# Fitting a minibinder to a helical face of Translin

This site on Translin, from Rhodospirillaceae, poses a problem of mixed chemistry. Its helices expose leucines, isoleucines and tyrosines among charged side chains of both signs, so a binder has to cover greasy surface while accommodating the charges beside it.

Target sequence: MAPPLPPEARVTQELENFLHLLEARIEALSQSATVLQRHGEHPPRFADYARTRSLTSECLAFSIVIERRIDLLPEAKKATALDRFDSLTVLIWATLLDCSLTFLKAIAKEEYLPLGSREVFLHEIKTLYDAYNTLIQDRYFHKVEEETLRKCKSAEKILHEIIERAPRLLDLSAPESP

Starting minibinder: MKKLSDEEKRKIIKEVYKKLLKAYKKGDKKKLNEIGKEFKSKFGGNDRISPFLLIIVIIMLFFIKRR

Co-folded model of the target and the binder:
């Protein structure tokens, strides 16, 4: 009968398993995001949006668990695990940046928000802000691809436009304001 | 404790936002926080607009900090 793994090896193996699970969830998120972004002449289905949001929540939840597990690693192993985790974090936020940016660009062409879309709009603004704020940090900058950096510039522009347009967006029921 | 009409709410909201934007353009972080807190207390958490204005204030403060 083989001896049980030492405690340090067990922590390392469990973290590796969580990292693989996170990678699988990021792949699913990326696929769902691609489907969501194909809304050319018709709006995306709510089911597709809801799936992307559910996968986002799962990825962020796994990230919390993984970060706590990295804190439990021997110091010698923390740097490598953190580097891999940071790469996955960039993938998550780059995907969310792209989704929210596409969604908000489409809405920016509208004169007013349809009823029932206010909660979605708020969530996408928050997501865009969180993605932008995360991806520009020194911790992540060297892992962010040039295409994603260009999208960060677009995100900054959209966030400024949201600030300027907020009075109309705050009306939420009618475009005509004195 | 008088209930505000939709027109009165809309007017107050536009006035609050003009003050927020003015403070933002001046880079006045203290004034932004004061206006945001005043508005949040006035409308509370049950108002659909308070979360939106709070998010806007957070974004405004973020961009001011990075100047």
């Amino acid at each position: 009968m083989a001896p049980p793994l030492p405690p340090e090896a067990r922590v390392t193996q469990e973290l590796e398993n969580f990292l693989h699970l996170l990678e699988a969830r990021i792949e699913a998120l990326s696929q769902s995001a691609t489907v969501l972004q194909r809304h050319g002449e018709h709006p995306p289905r709510f089911a597709d949006y809801a799936r992307t949001r559910s996968l986002t929540s799962e990825c962020l939840a796994f990230s919390i668990v993984i970060e706590r597990r990295i804190d439990l690693l021997p110091e010698a192993k923390k740097a490598t695990a953190l580097d891999r985790f940071d790469s996955l974090t960039v993938l998550i936020w780059a995907t969310l940046l792209d989704c929210s940016l596409t969604f908000l660009k489409a809405i920016a062409k509208e004169e007013y928000l349809p009823l029932g879309s206010r909660e979605v709009f708020l969530h996408e603004i928050k997501t865009l802000y969180d993605a932008y704020n995360t991806l520009i940090q020194d911790r992540y900058f060297h892992k962010v691809e040039e295409e994603t950096l260009r999208k960060c510039k677009s995100a900054e522009k959209i966030l400024h436009e949201i600030i300027e347009r907020a009075p109309r967006l705050l009306d939420l029921s009618a475009p005509e304001s004195p | 404790m008088k209930k505000l009409s939709d027109e009165e709410k809309r007017k107050i909201i536009k006035e609050v936002y003009k003050k927020l934007l003015k403070a933002y353009k001046k880079g006045d972080k203290k004034k932004l926080n004061e206006i945001g807190k005043e508005f949040k207390s006035k409308f509370g958490g049950n108002d659909r607009i308070s979360p939106f204005l709070l998010i806007i204030v957070i974004i405004m403060l973020f961009f001011i900090k990075r100047r």

The binder meets the target through its first and third helices. It has 67 residues, and every residue numbered above 100 here belongs to the target. All the structures and binding effects described are computed, and none is measured.

## 1. Tyr17His

In the binder's first helix, Tyr17 hydrogen-bonds to the backbone of target Ile163 and rests against Ala166 and Pro167. With histidine there, the design is predicted to bind far more tightly and becomes the running best.

His17 keeps the hydrogen bond and the Pro167 contact, but touches Glu164 instead of Ala166. Elsewhere, binder Lys14 reaches Pro167, Ile56 reaches Ile163, and Arg48 eases away from the like-charged Arg118. The smaller ring may let the binder seat better.

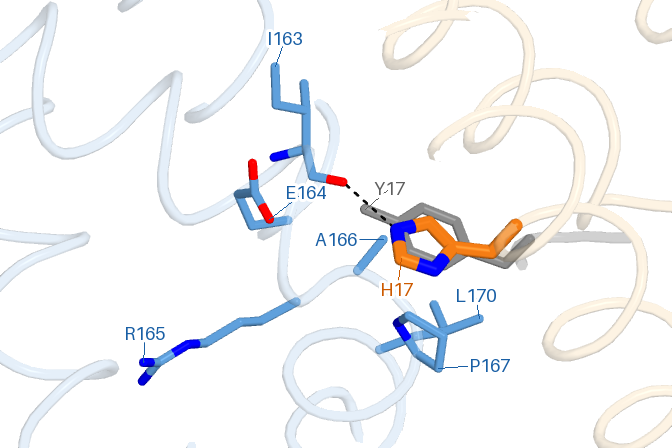
Tyr17His beside Ile163, Glu164, Ala166 and Pro167, with the old side chain gray, the new one orange and target residues blue. In every panel, a dashed line is a polar contact in that particular model; the description keeps to bonds found in a majority of the models.

## 2. Phe52Arg/Arg66His

Both positions are in the third helix, where Phe52 lies against target Leu122, Ala166 and Leu170, and Arg66 touches Ile136. This candidate scores far below the running best.

The model cannot place it reliably. Forcing a charge into the hydrophobic patch around Phe52 is the likelier cause, though the two substitutions are not tested separately.

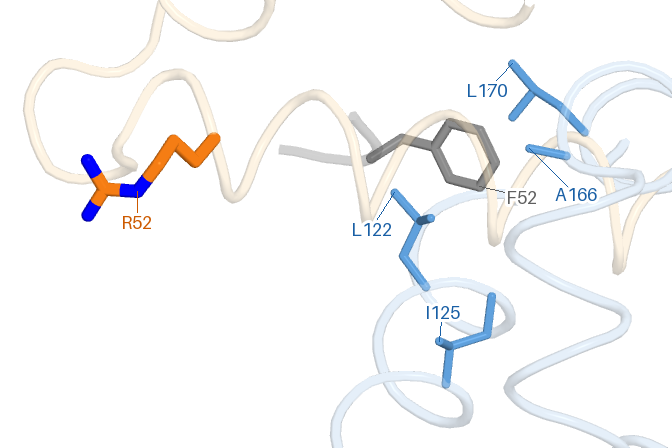
Phe52Arg laid onto the earlier design's pose, near Leu122, Ile125, Ala166 and Leu170.

## 3. Phe62Thr/Phe63Thr

Toward the end of the third helix, Phe62 covers target Tyr129, Tyr132, Asn133 and Ile136, while Phe63 meets Glu156, Leu159, His160 and Ile163. Two threonines make the design much less likely to bind, by the model.

No trustworthy complex emerges. Threonine is short, polar and a modest helix former, so it probably cannot replace the broad surfaces of these rings.

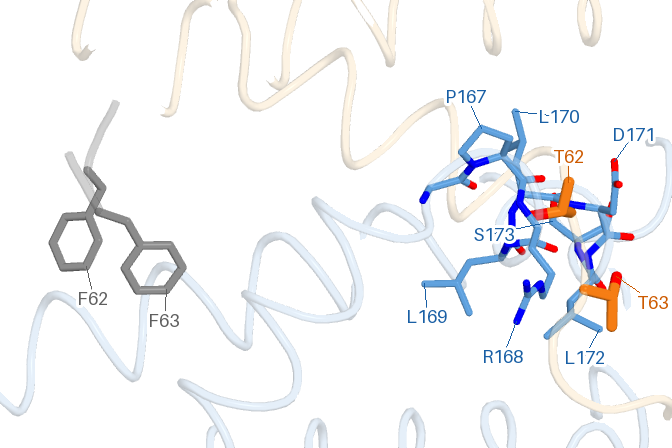
Phe62Thr/Phe63Thr laid onto the earlier design's pose, with the target stretch from Ala166 to Ser173 drawn.

## 4. Arg48Met/Ile56Thr

Binder Arg48 only grazes target Arg118, whereas Ile56 sits against Ile162, Ile163 and Ala166. The pair is predicted to weaken binding.

Met48 does settle against Arg118, but Thr56 retains only Ile163. A hydroxyl in these nonpolar surroundings may cost more than the methionine offers, although either change could contribute.

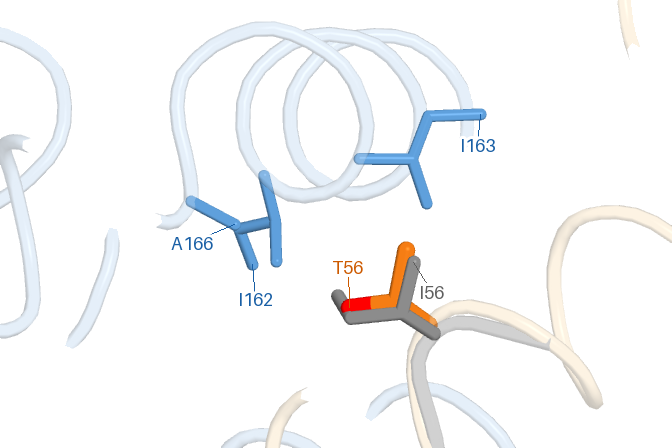
Ile56Thr beside Ile162, Ile163 and Ala166.

## 5. Phe62Val/Phe63Met

Here the rings spanning target Tyr129 to Ile136 and Glu156 to Ile163 give way to nonpolar, nonaromatic side chains. The predicted effect is strongly negative.

Again the binder's placement is uncertain. Taken with the threonine pair, this suggests that hydrophobicity alone is insufficient and that ring size or shape matters at one or both positions.

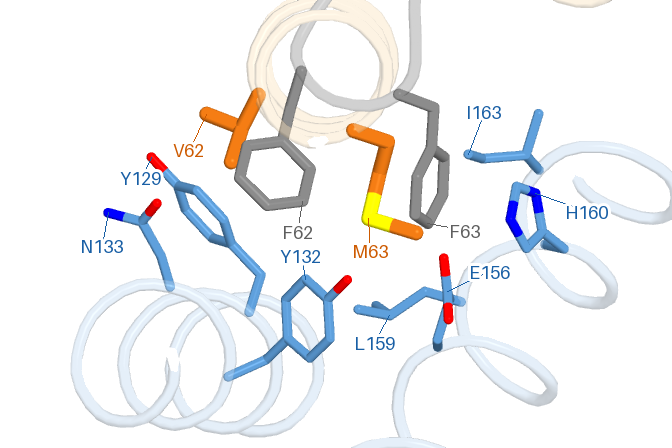
Phe62Val/Phe63Met among Tyr129, Tyr132, Asn133, Leu159, His160 and Ile163.

## 6. His17Phe

The binder's His17 bonds to the Ile163 backbone and touches Glu164 and Pro167. The phenylalanine version is predicted to bind more weakly.

Phe17 lies against Ala166 and Pro167, as tyrosine did, and cannot hydrogen-bond. The Lys14–Pro167 and Ile56–Ile163 contacts disappear, though binder Lys25 gains a salt bridge to Glu164. Since tyrosine makes the backbone bond and also trails histidine, the advantage probably involves compact size as well as polarity.

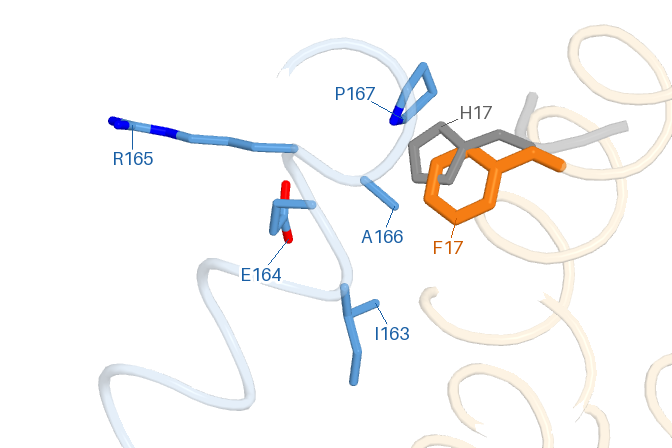
His17Phe beside the target segment from Ile163 to Pro167.

## 7. Pro51Arg/Ile58Glu

In the third helix, Pro51 has no lasting contact with the target, and Ile58 leans on Tyr129. This candidate scores above the running best, and both substitutions are carried forward.

Arg51 forms a salt bridge with target Glu119. Glu58 forms another with Lys126 and still touches Tyr129, despite the like-charged Asp130 nearby. Binder Arg48 also moves against Arg118 and Leu122. Complementary charges plausibly explain the gain, and losing a proline may steady the helix, but the credit cannot be divided.

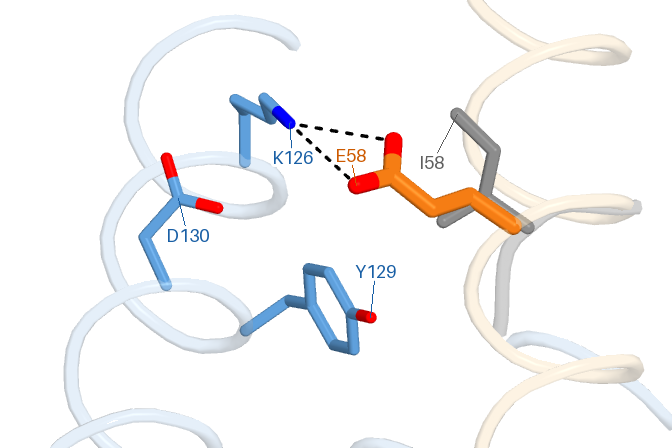
Ile58Glu near Lys126, Tyr129 and Asp130.

## 8. Ile59Phe/Met60Tyr

Binder Ile59 fits among target Tyr129, Leu159 and Ile163, and Met60 also touches Ile163. With aromatics at both positions, the design is predicted to bind far more weakly.

The model finds no convincing arrangement for the complex. Crowding is a reasonable guess, since two rigid rings must fit where aliphatic chains already meet the target.

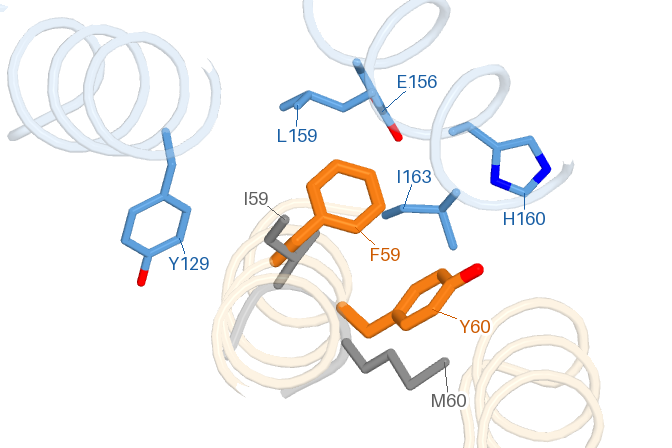
Ile59Phe/Met60Tyr near Tyr129, Leu159, His160 and Ile163.

## 9. Phe63Gln

This substitution acts alone on the binder ring that contacts Glu156, Leu159, His160 and Ile163. It is predicted to weaken binding severely.

No dependable binding geometry remains, even with Phe62 intact. A flexible amide is probably a poor cover for the target's Leu159 and Ile163.

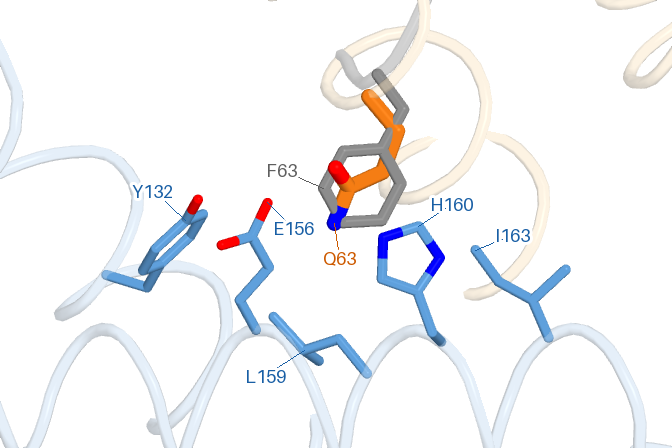
Phe63Gln among Tyr132, Glu156, Leu159, His160 and Ile163.

## 10. Phe63Met

The same ring, lying across the target from Glu156 to Ile163, now becomes methionine. The candidate scores well below the running best.

This time the binder can be placed, but Met63 touches only His160. Although nonpolar, its slender chain apparently cannot fill the space that a flat ring occupies.

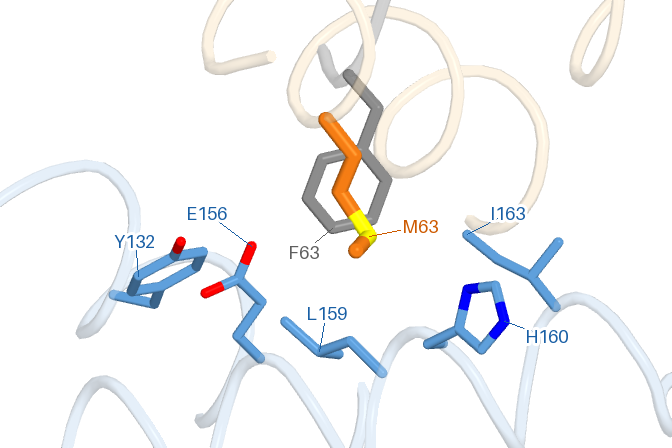
Phe63Met with Tyr132, Glu156, Leu159, His160 and Ile163 around it.

## 11. Arg48Tyr/Ile55Leu

Binder Arg48 lies against Leu122 and Arg118, positive charge beside positive charge, while Ile55 only brushes Leu122, Ile125 and Lys126. The pair is predicted to strengthen binding greatly and joins the running best.

Tyr48 hydrogen-bonds to Ser173 and the Arg118 backbone, and nestles among those residues, Leu122 and Leu170. Leu55 makes firm contact with Ile125 and Lys126, and binder Arg51 now touches Leu122. Relieved repulsion, new hydrogen bonds and closer packing may all help, with neither substitution isolated.

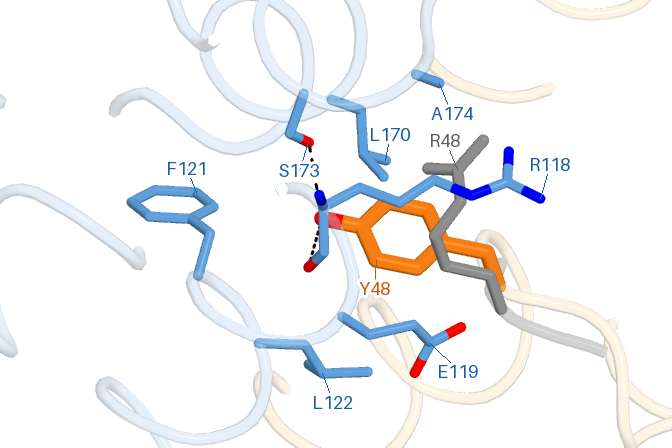
Arg48Tyr among Arg118, Leu122, Leu170 and Ser173.

## 12. Arg10Trp/Ile59Gln

Arg10, in the first helix, makes a salt bridge with target Asp171, and Ile59 contacts Tyr129, Leu159 and Ile163. By the model, this candidate is far less likely to bind.

Trp10 spreads over Pro167, Leu170 and Asp171 but gives up the salt bridge, and Gln59 loses Leu159. Although binder Leu55 gains Tyr129, the Ile13–Leu170 contact, the Tyr48 bond to Arg118 and the Glu58–Lys126 bridge all vanish. Either the lost charge or the amide in a greasy niche could be unsettling the wider interface.

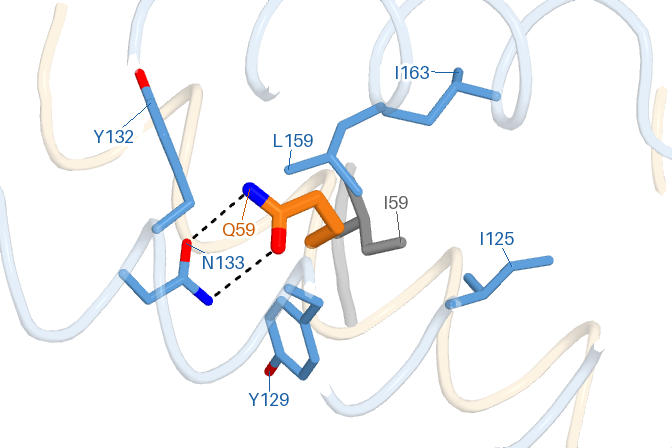
Ile59Gln near Ile125, Tyr129, Leu159 and Ile163.

## 13. Ile56Val/Ile59Val

Each binder isoleucine loses a carbon, Ile56 where it meets Ile162, Ile163 and Ala166, and Ile59 where it meets Tyr129, Leu159 and Ile163. Predicted binding is essentially unchanged, and the running best stands.

Val59 keeps the same partners. Val56 holds only Ile163, while binder Phe52 picks up Ile162, perhaps compensating. Threonine at 56 had the same reduced contact in a poorer candidate, which hints that polarity matters more here than size.

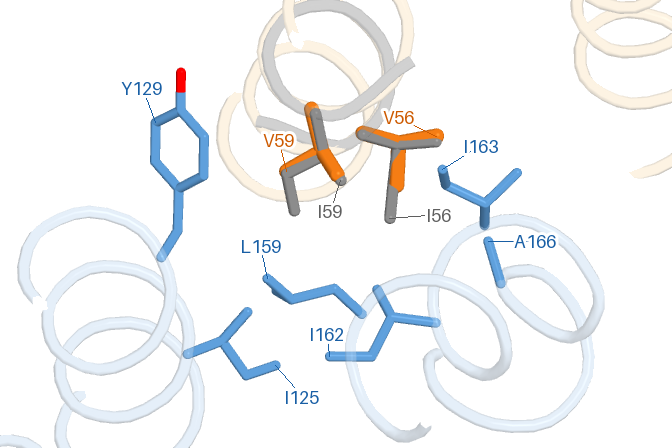
Ile56Val/Ile59Val facing Tyr129, Leu159, Ile162, Ile163 and Ala166.

## 14. Ile59Val/Phe63Glu

Ile59 sits among Tyr129, Leu159 and Ile163, and Phe63 now touches target Tyr132 as well as Glu156, Leu159, His160 and Ile163. The predicted effect of replacing them is large and negative.

Val59 again preserves its contacts, whereas Glu63 loses the ring's packing and brings negative charge near Glu156. Binder Arg66 gains a salt bridge to Glu156 and a hydrogen bond to Tyr132, and Phe52 reaches Ile162, without rescuing the design. Because Val59 was tolerated in the previous candidate, the glutamate is probably responsible.

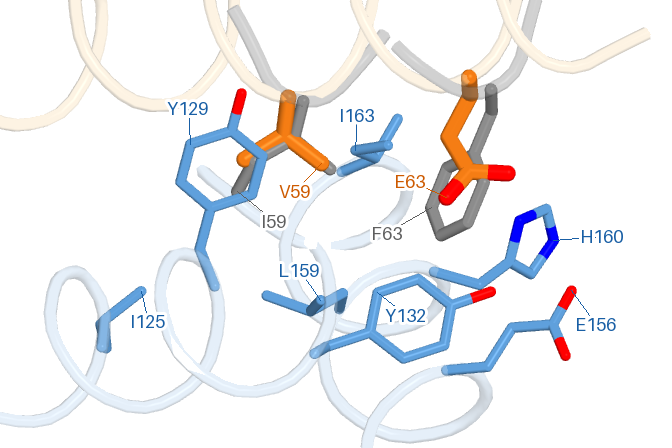
Ile59Val/Phe63Glu near Tyr129, Tyr132, Glu156, Leu159, His160 and Ile163.

## 15. Ile56Leu

Binder Ile56, against target Ile162, Ile163 and Ala166, becomes its isomer. The candidate scores about level with the running best, which is retained.

Leu56 touches the same residues, suggesting that this patch accepts either branching pattern.

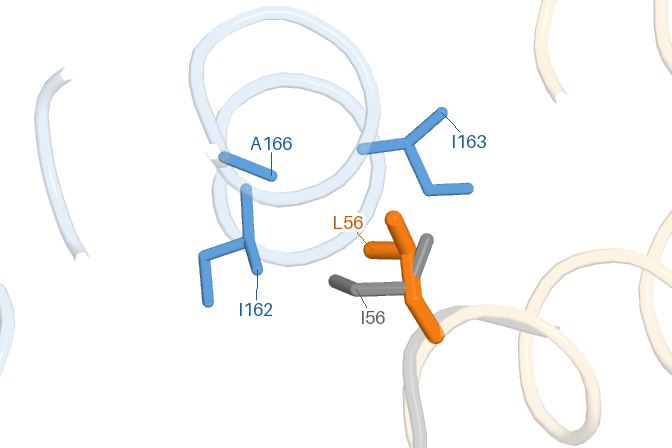
Ile56Leu against Ile162, Ile163 and Ala166.

## What this target wants from a binder

The best design overall is candidate 11, carrying Tyr17His/Arg48Tyr/Pro51Arg/Ile55Leu/Ile58Glu. It is predicted to bind far more tightly than the starting design, with a confidently modelled interface.

Final sequence: MKKLSDEEKRKIIKEVHKKLLKAYKKGDKKKLNEIGKEFKSKFGGNDYISRFLLLIVEIMLFFIKRR

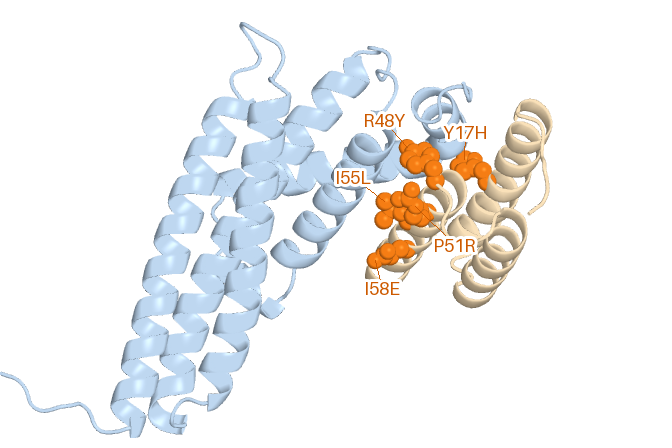
The final complex, with the target pale blue, the binder pale orange and side chains that differ from the start as orange spheres.

The predictions favor a hydrophobic stripe along the binder's third helix. Phe63 is the clearest requirement, since no replacement tried covers target Leu159 and Ile163 as it does. Phe52 and Phe62 also make broad contacts and look worth keeping, though each was changed only in pairs. Positions 56 and 59 suit branched aliphatic side chains, with some latitude in size, and Leu55 extends the stripe to Ile125.

Around that stripe, the model prefers matched polar groups: a compact histidine at 17 bonding to the Ile163 backbone, tyrosine at 48 between Arg118 and Ser173, and Arg10, Arg51 and Glu58 opposite target Asp171, Glu119 and Lys126. The predictions argue against polar or charged side chains within the stripe, added aromatic bulk at 59 and 60 together, and any replacement that gives up the ring at 63.